# Mutating a minibinder against a Trm112 family protein

The target is a Trm112 family protein from Pseudomonadota.

Target sequence: MDTKHLDMIVCPVTKSPLQHLDSERLAQMNTAIDAGGVHNHAEQSVSESLGEALVTHDGRVIYPIVDGIPILLEEESIDWNQIVE

Starting binder sequence: NSEELRKRNYKIILELIKSYGMDKKLEELKELAKTDKDKKEVEKLVKKYERFLKYFKKYRKSESFFQVFLSVKLDFLDIVSEKEDLEKKLKKKQ

Backbone model:
Amino acid sequence: MDTKHLDMIVCPVTKSPLQHLDSERLAQMNTAIDAGGVHNHAEQSVSESLGEALVTHDGRVIYPIVDGIPILLEEESIDWNQIVE
Amino acid sequence: NSEELRKRNYKIILELIKSYGMDKKLEELKELAKTDKDKKEVEKLVKKYERFLKYFKKYRKSESFFQVFLSVKLDFLDIVSEKEDLEKKLKKKQ
């Protein structure tokens, strides 16, 4: 995803700004995805690792980026607390 | 009301997509690709467009679509720009 669009993108729920999920946290998430313990907000299992993602400033809500397209749907979002808890 | 605004904003993008005729333009683009590398590049763009449409359809029922309207519109316009750039590249090889 081109970074020029990021300042025009907000969390669809809170209207707060989004930022790229850093590479360290992305790797932690992908490890958890590979282990099969990650579900999105719709309670669907997340089975494919992510190449990119966006996250809220508080680090809590993650939105996947697929083929450079941010998926700004609450039902597709991932709660970070699944990864560290 | 927010439901009426959401439906109007969705229809604006839907009509933009329809007016551009991307399905026909992508089929024409496939005919321009001669090498395996160029055919794969076109296929990648076609898949990106198909995935965009899949998620766009999900936004129809999203109560938060008003908040993301500009992002979704820009995603579509970026795909149009990628198509224009690839078309120019392929026509130079003709």

Every structure and binding outcome here is a prediction from a modelled interface, not a measurement.

## Variant 1: p.Arg51Lys

Should the binder mutation p.Arg51Lys go forward into affinity maturation?

Result: Optional; predicted binding seems unaffected.

Arg51, in the binder's helix 3, forms a salt bridge with target Asp67. Lysine keeps the charge but finds no lasting partner. The binder shifts, its Ser19 making a backbone-to-backbone hydrogen bond with target Val10 and its Tyr20 settling against target His5 and Ile9, which may offset the loss. The starting design remains the incumbent, the best design so far.

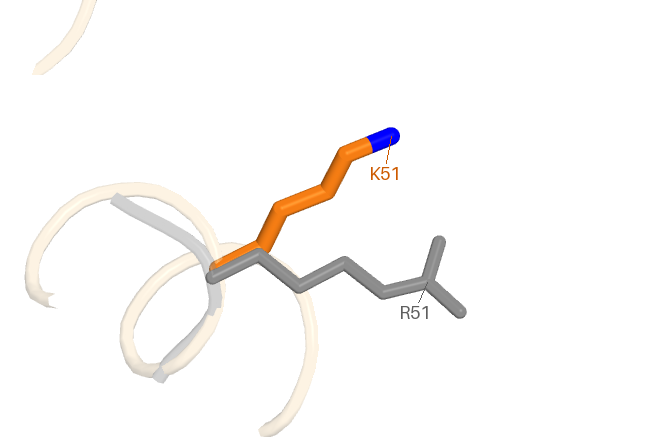
Close-up of p.Arg51Lys with the old binder laid onto the new pose, old side chain gray and new orange; target residues, blue in close-ups, are too distant to appear here. Each close-up shows one of several predicted models, with close polar atoms joined by dashes; only those that persist from model to model count as bonds in the text.

## Variant 2: p.Tyr55Gln

Is p.Tyr55Gln a gain, a loss or neutral for binding?

Result: Neutral, as modelled.

Binder Tyr55, in helix 3, rests against target Ile71. Glutamine lacks the aromatic ring and holds no consistent contact. The binder repositions and its Ser19 meets target Ile9, perhaps in compensation. The incumbent keeps Tyr55.

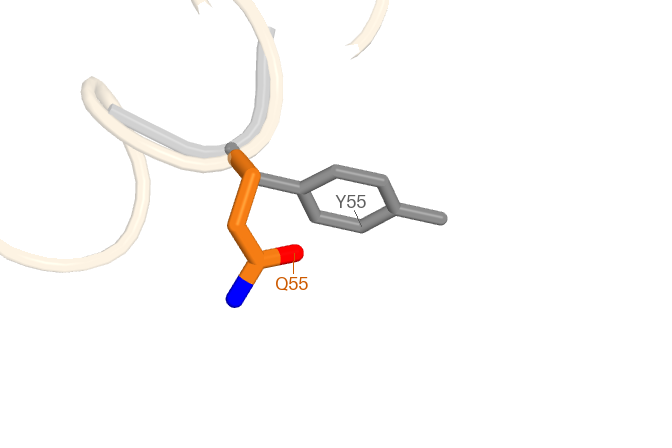
Close-up of p.Tyr55Gln with the old binder laid onto the new pose and no target residue near enough to draw.

## Variant 3: p.Lys48Thr

Does p.Lys48Thr reduce binding to the target?

Result: No, predicted binding holds.

In helix 3, binder Lys48 lies against target Ile69. The shorter threonine only grazes target Asp67 and Ile69, and the pose moves. The long lysine side chain therefore seems dispensable, although it stays in the incumbent.

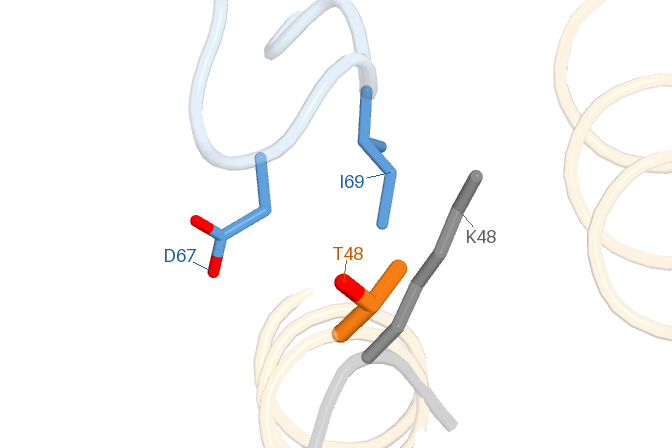
The p.Lys48Thr site with target Asp67 and Ile69.

## Variant 4: p.Tyr59Lys

Does p.Tyr59Lys reduce the binder's affinity for the target?

Result: Yes, predicted affinity decreases.

Binder Tyr59, in helix 3, hydrogen-bonds to the backbone of target Leu72 and nestles against target Leu72 and Leu73. The lysine variant cannot be placed reliably, so its contacts are unknown. A flexible, charged chain is probably a poor substitute for a ring that covers leucines while presenting a hydroxyl. Tyr59 stays.

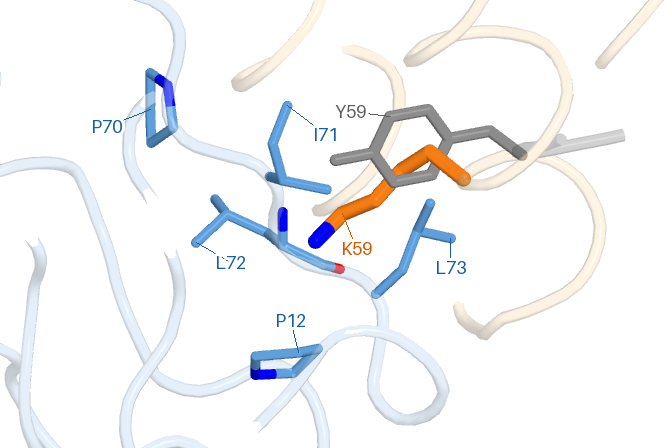
The p.Tyr59Lys variant laid onto the incumbent's pose, with target Pro12, Pro70, Ile71, Leu72 and Leu73.

## Variant 5: p.Lys47Arg

Does the p.Lys47Arg variant outperform the incumbent at binding?

Result: Yes, it is predicted to outperform it.

Binder Lys47, in helix 3, has no persistent target contact in the incumbent. Arginine forms a salt bridge with target Asp67, and binder Arg51 gains contact with target Val66. In these surroundings, arginine's longer reach and broad charged tip may make the aspartate easier to engage. This variant becomes the incumbent.

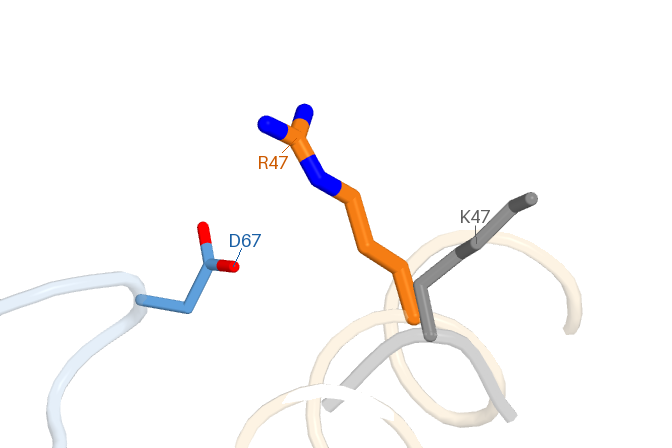
The p.Lys47Arg site with target Asp67.

## Variant 6: p.Lys58Asn

True or false: p.Lys58Asn strengthens binding to the target?

Result: False; predicted binding gets weaker.

Binder Lys58, in helix 3, leans on target Leu73 and makes a salt bridge with target Glu76. Asparagine is shorter and uncharged, so it plausibly does neither job well, though the variant yields no dependable pose to confirm this. Lys58 stays.

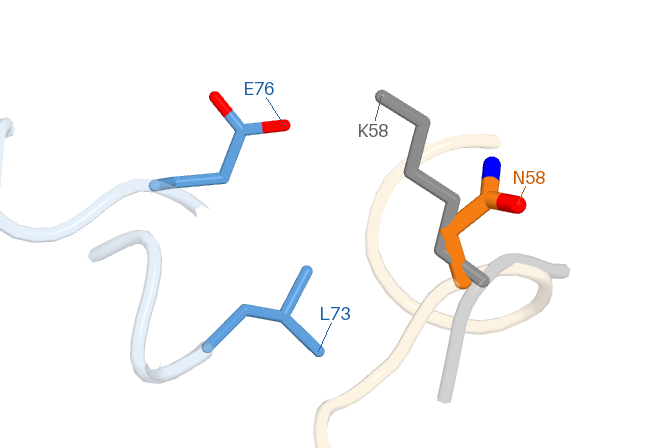
The p.Lys58Asn variant laid onto the incumbent's pose, with target Leu73 and Glu76.

## Variant 7: p.Lys58Ser

Should p.Lys58Ser go forward into affinity maturation?

Result: No; it is predicted to undermine binding severely.

Serine is smaller still, and the binder's placement is again uncertain. It probably offers even less to target Leu73, and it has no charge for target Glu76. Together with asparagine, it suggests that binder position 58 needs length, positive charge or both. The incumbent is unchanged.

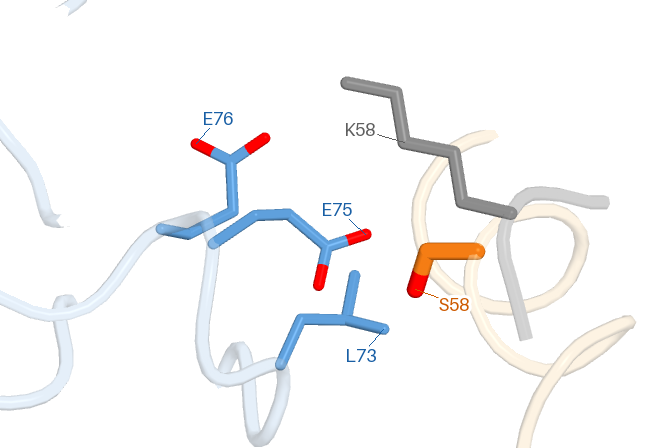
The p.Lys58Ser variant laid onto the incumbent's pose, with target Leu73, Glu75 and Glu76.

## Variant 8: p.Arg47His

Is p.Arg47His a gain, a loss or neutral for binding?

Result: A predicted loss.

This mutation removes the binder arginine that pairs with target Asp67 from position 47, and no trustworthy pose emerges. Histidine is shorter and mostly uncharged at neutral pH, so it is unlikely to sustain the salt bridge. Arg47 stays.

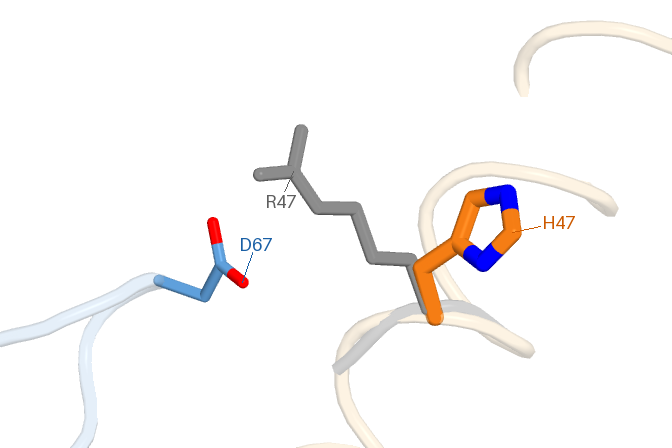
The p.Arg47His variant laid onto the incumbent's pose, with target Asp67.

## Variant 9: p.Leu70Ser

Does p.Leu70Ser reduce binding to the target?

Result: Yes, it reduces predicted binding.

Leu70, in the binder's helix 4, sits against target Met8, whereas serine hardly reaches it. Methionine suits a nonpolar neighbour, and a small polar side chain likely leaves it less well covered. The incumbent keeps Leu70.

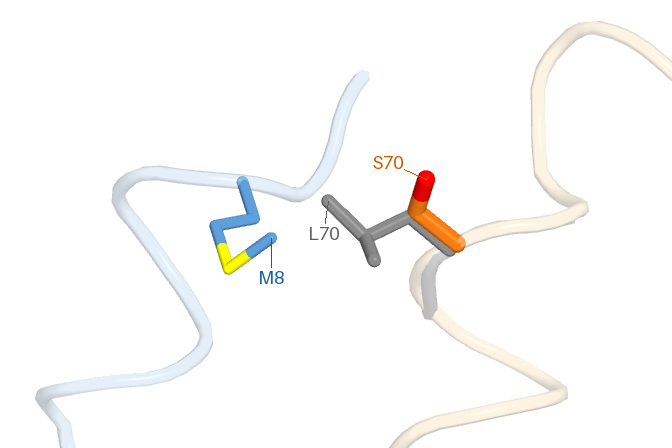
The p.Leu70Ser site with target Met8.

## Variant 10: p.Ser71Tyr

Does p.Ser71Tyr reduce the binder's affinity for the target?

Result: Yes, affinity is expected to decrease.

Binder Ser71, in helix 4, just brushes target Ile9, Pro70 and Leu72. Those nonpolar neighbours might seem to invite an aromatic ring, yet the tyrosine variant has no well-defined placement. The space may be too tight for it. Ser71 stays.

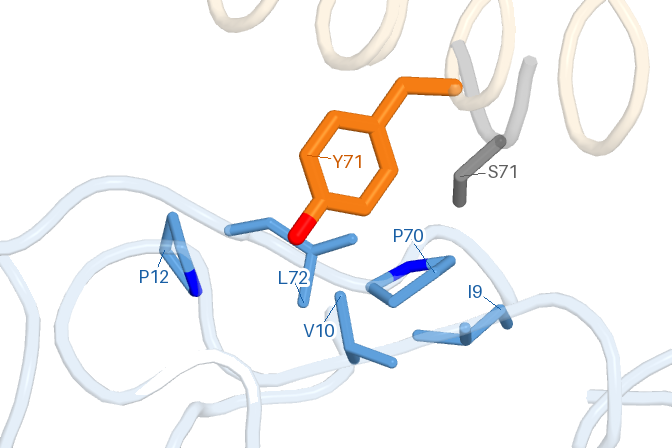
The p.Ser71Tyr variant laid onto the incumbent's pose, with target Ile9, Val10, Pro12, Pro70 and Leu72.

## Variant 11: p.Ser71Arg

Does the p.Ser71Arg variant outperform the incumbent at binding?

Result: No, it is predicted to underperform.

Arginine would bring bulk and charge to the nonpolar patch that binder Ser71 skims, and its pose is also unresolved. Since tyrosine and arginine differ chemically but are both large, crowding is the simplest shared explanation. The incumbent is unchanged.

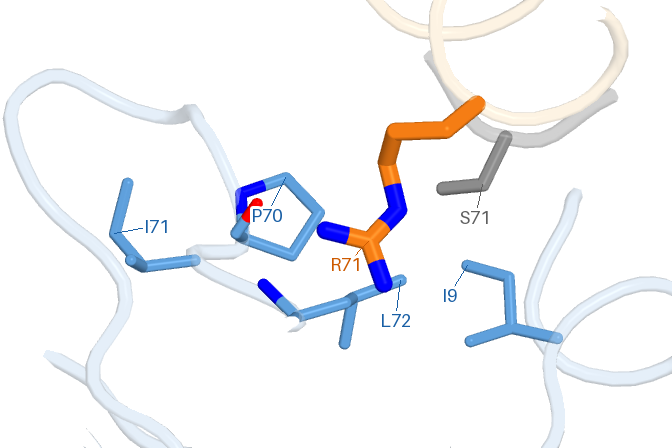
The p.Ser71Arg variant laid onto the incumbent's pose, with target Ile9, Pro70, Ile71 and Leu72.

## Variant 12: p.Ser64Trp

True or false: p.Ser64Trp strengthens binding to the target?

Result: False; predicted binding gets much weaker.

Ser64 lies in a binder loop, tucked against target Pro12. With tryptophan there, the complex cannot be modelled with confidence. Where serine already touches the target, so large a side chain may push the partners apart or distort the loop. Ser64 stays.

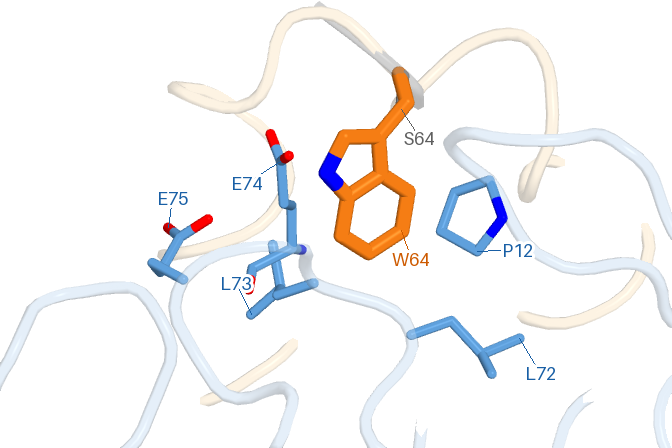
The p.Ser64Trp variant laid onto the incumbent's pose, with target Pro12, Leu72, Leu73, Glu74 and Glu75.

## Variant 13: p.Lys58Arg

Should p.Lys58Arg go forward into affinity maturation?

Result: Yes; it is predicted to boost binding greatly.

Binder Arg58 preserves lysine's contact with target Leu73 and its salt bridge with target Glu76. It also lies along that glutamate and adds a salt bridge with target Glu75. Elsewhere, binder Lys48 meets target Gly68, and binder Phe52 meets target Ile69.

Arginine's wide guanidinium group seems well suited to spanning neighbouring glutamates. This fits the losses with asparagine and serine, which lack both reach and charge. The new incumbent carries Arg47 and Arg58.

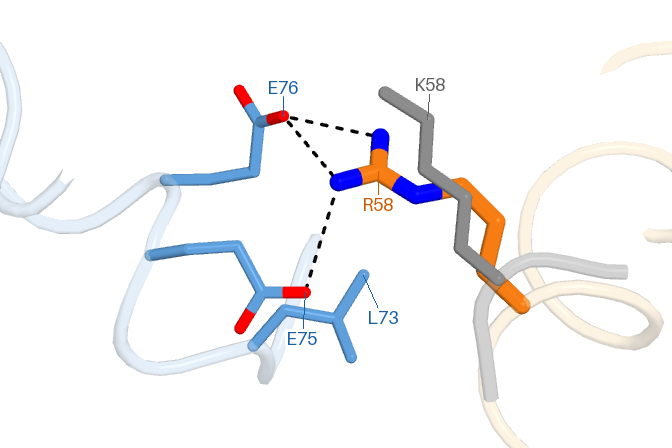
The p.Lys58Arg site with target Leu73, Glu75 and Glu76.

## Variant 14: p.Val80Ile

Is p.Val80Ile a gain, a loss or neutral for binding?

Result: A predicted gain.

Neither valine nor isoleucine at this site in the binder's helix 4 maintains contact with the target, so the contacts do not explain the result. Better packing within the binder is one untested possibility. Ile80 joins the incumbent.

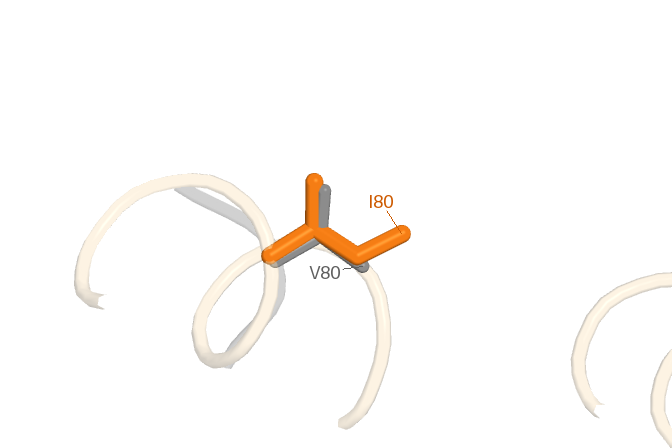
The p.Val80Ile site, with no target residue near enough to draw.

## Variant 15: p.Arg51Thr

Does p.Arg51Thr reduce binding to the target?

Result: No, it increases predicted binding.

In the incumbent, binder Arg51 rests against target Val66, Asp67 and Ile69 and forms a salt bridge with the aspartate. Threonine touches the same residues and replaces the bridge with a hydrogen bond. The gain comes even though binder Tyr55 loses contact with target Leu73, and binder Ser71 with target Ile9.

With binder Arg47 already paired to target Asp67, a compact hydrogen-bonding group may fit better than another long cation. The neutral lysine result, from an earlier background, also suggests that this bridge is expendable. Thr51 is carried forward.

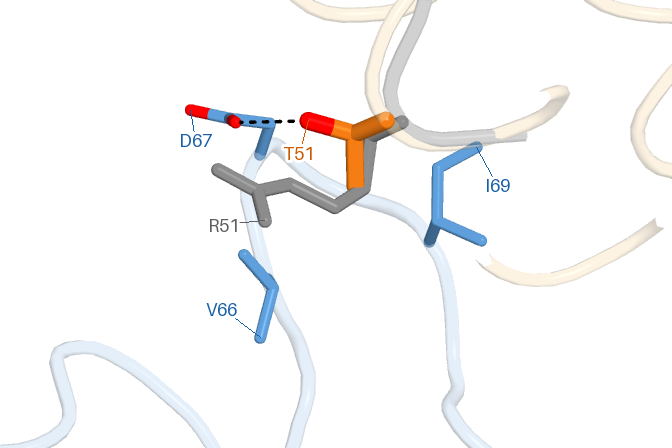
The p.Arg51Thr site with target Val66, Asp67 and Ile69.

## Variant 16: p.Arg47Lys

Does p.Arg47Lys reduce the binder's affinity for the target?

Result: No, predicted affinity seems steady.

Binder Lys47 now lies against target Asp67 and forms the salt bridge just as arginine does, although it has no stable partner in the starting design. Replacing the binder's nearby Arg51 may have freed access to the aspartate, but positions 58 and 80 have also changed, so the cause is not isolated. The incumbent keeps Arg47.

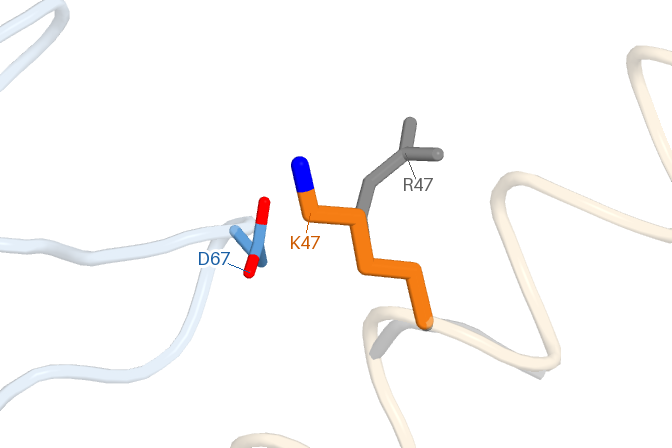
The p.Arg47Lys site with target Asp67.

## Variant 17: p.Ile79Glu

Does the p.Ile79Glu variant outperform the incumbent at binding?

Result: No, it is predicted to underperform by a wide margin.

Binder Ile79, in helix 4, makes only glancing contact with target Ile69, and the glutamate variant has no reliable pose. So light a contact hardly explains the size of the loss. A negative charge in nonpolar surroundings may disturb the interface or the binder's own fold. Ile79 stays.

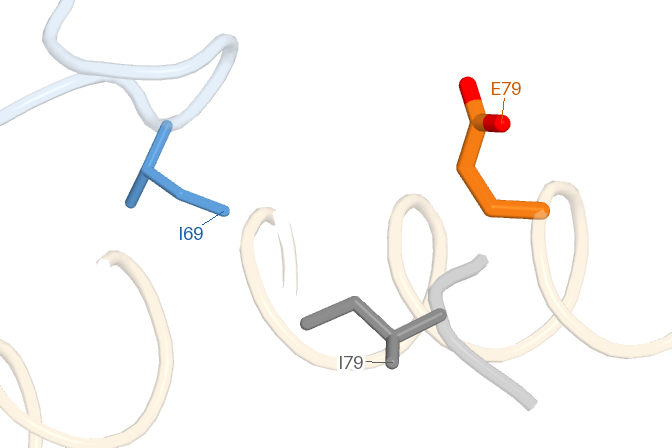
The p.Ile79Glu variant laid onto the incumbent's pose, with target Ile69.

## The final design

The best design is variant 15, which combines p.Lys47Arg, p.Arg51Thr, p.Lys58Arg and p.Val80Ile. It is predicted to bind far better than the starting design, and its interface is modelled with confidence.

Final binder sequence: NSEELRKRNYKIILELIKSYGMDKKLEELKELAKTDKDKKEVEKLVRKYETFLKYFKRYRKSESFFQVFLSVKLDFLDIISEKEDLEKKLKKKQ

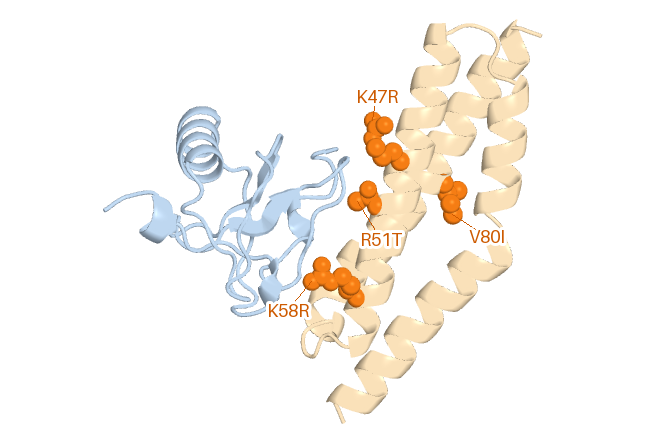
The whole final complex, with the target pale blue, the binder pale orange and the side chains that differ from the start as orange spheres.

## What this target wants from a binder

The predictions favor long, positive side chains facing the target's acidic residues. Arginine is the strongest choice tried at binder position 58, where it reaches target Leu73, Glu75 and Glu76. Opposite target Asp67, binder position 47 takes arginine or, in the final background, lysine, alongside a compact, hydrogen-bonding threonine at 51.

On the target's nonpolar surface, they favor binder Tyr59 against target Leu72 and Leu73, with its hydrogen bond to the backbone, and binder Leu70 against target Met8. Binder positions 64 and 71 do best with small serine, and 79 and 80 with isoleucine despite little or no target contact. Binder positions 48 and 55 each tolerate the substitution tried in the starting design. Binder Phe52, Gln67, Val68, Leu74, Asp75 and Asp78 also line the final interface, but their preferences are untested.

The predictions argue against short, neutral residues at binder position 58, histidine at 47, lysine at 59, serine at 70, bulky side chains at 64 or 71, and glutamate at 79.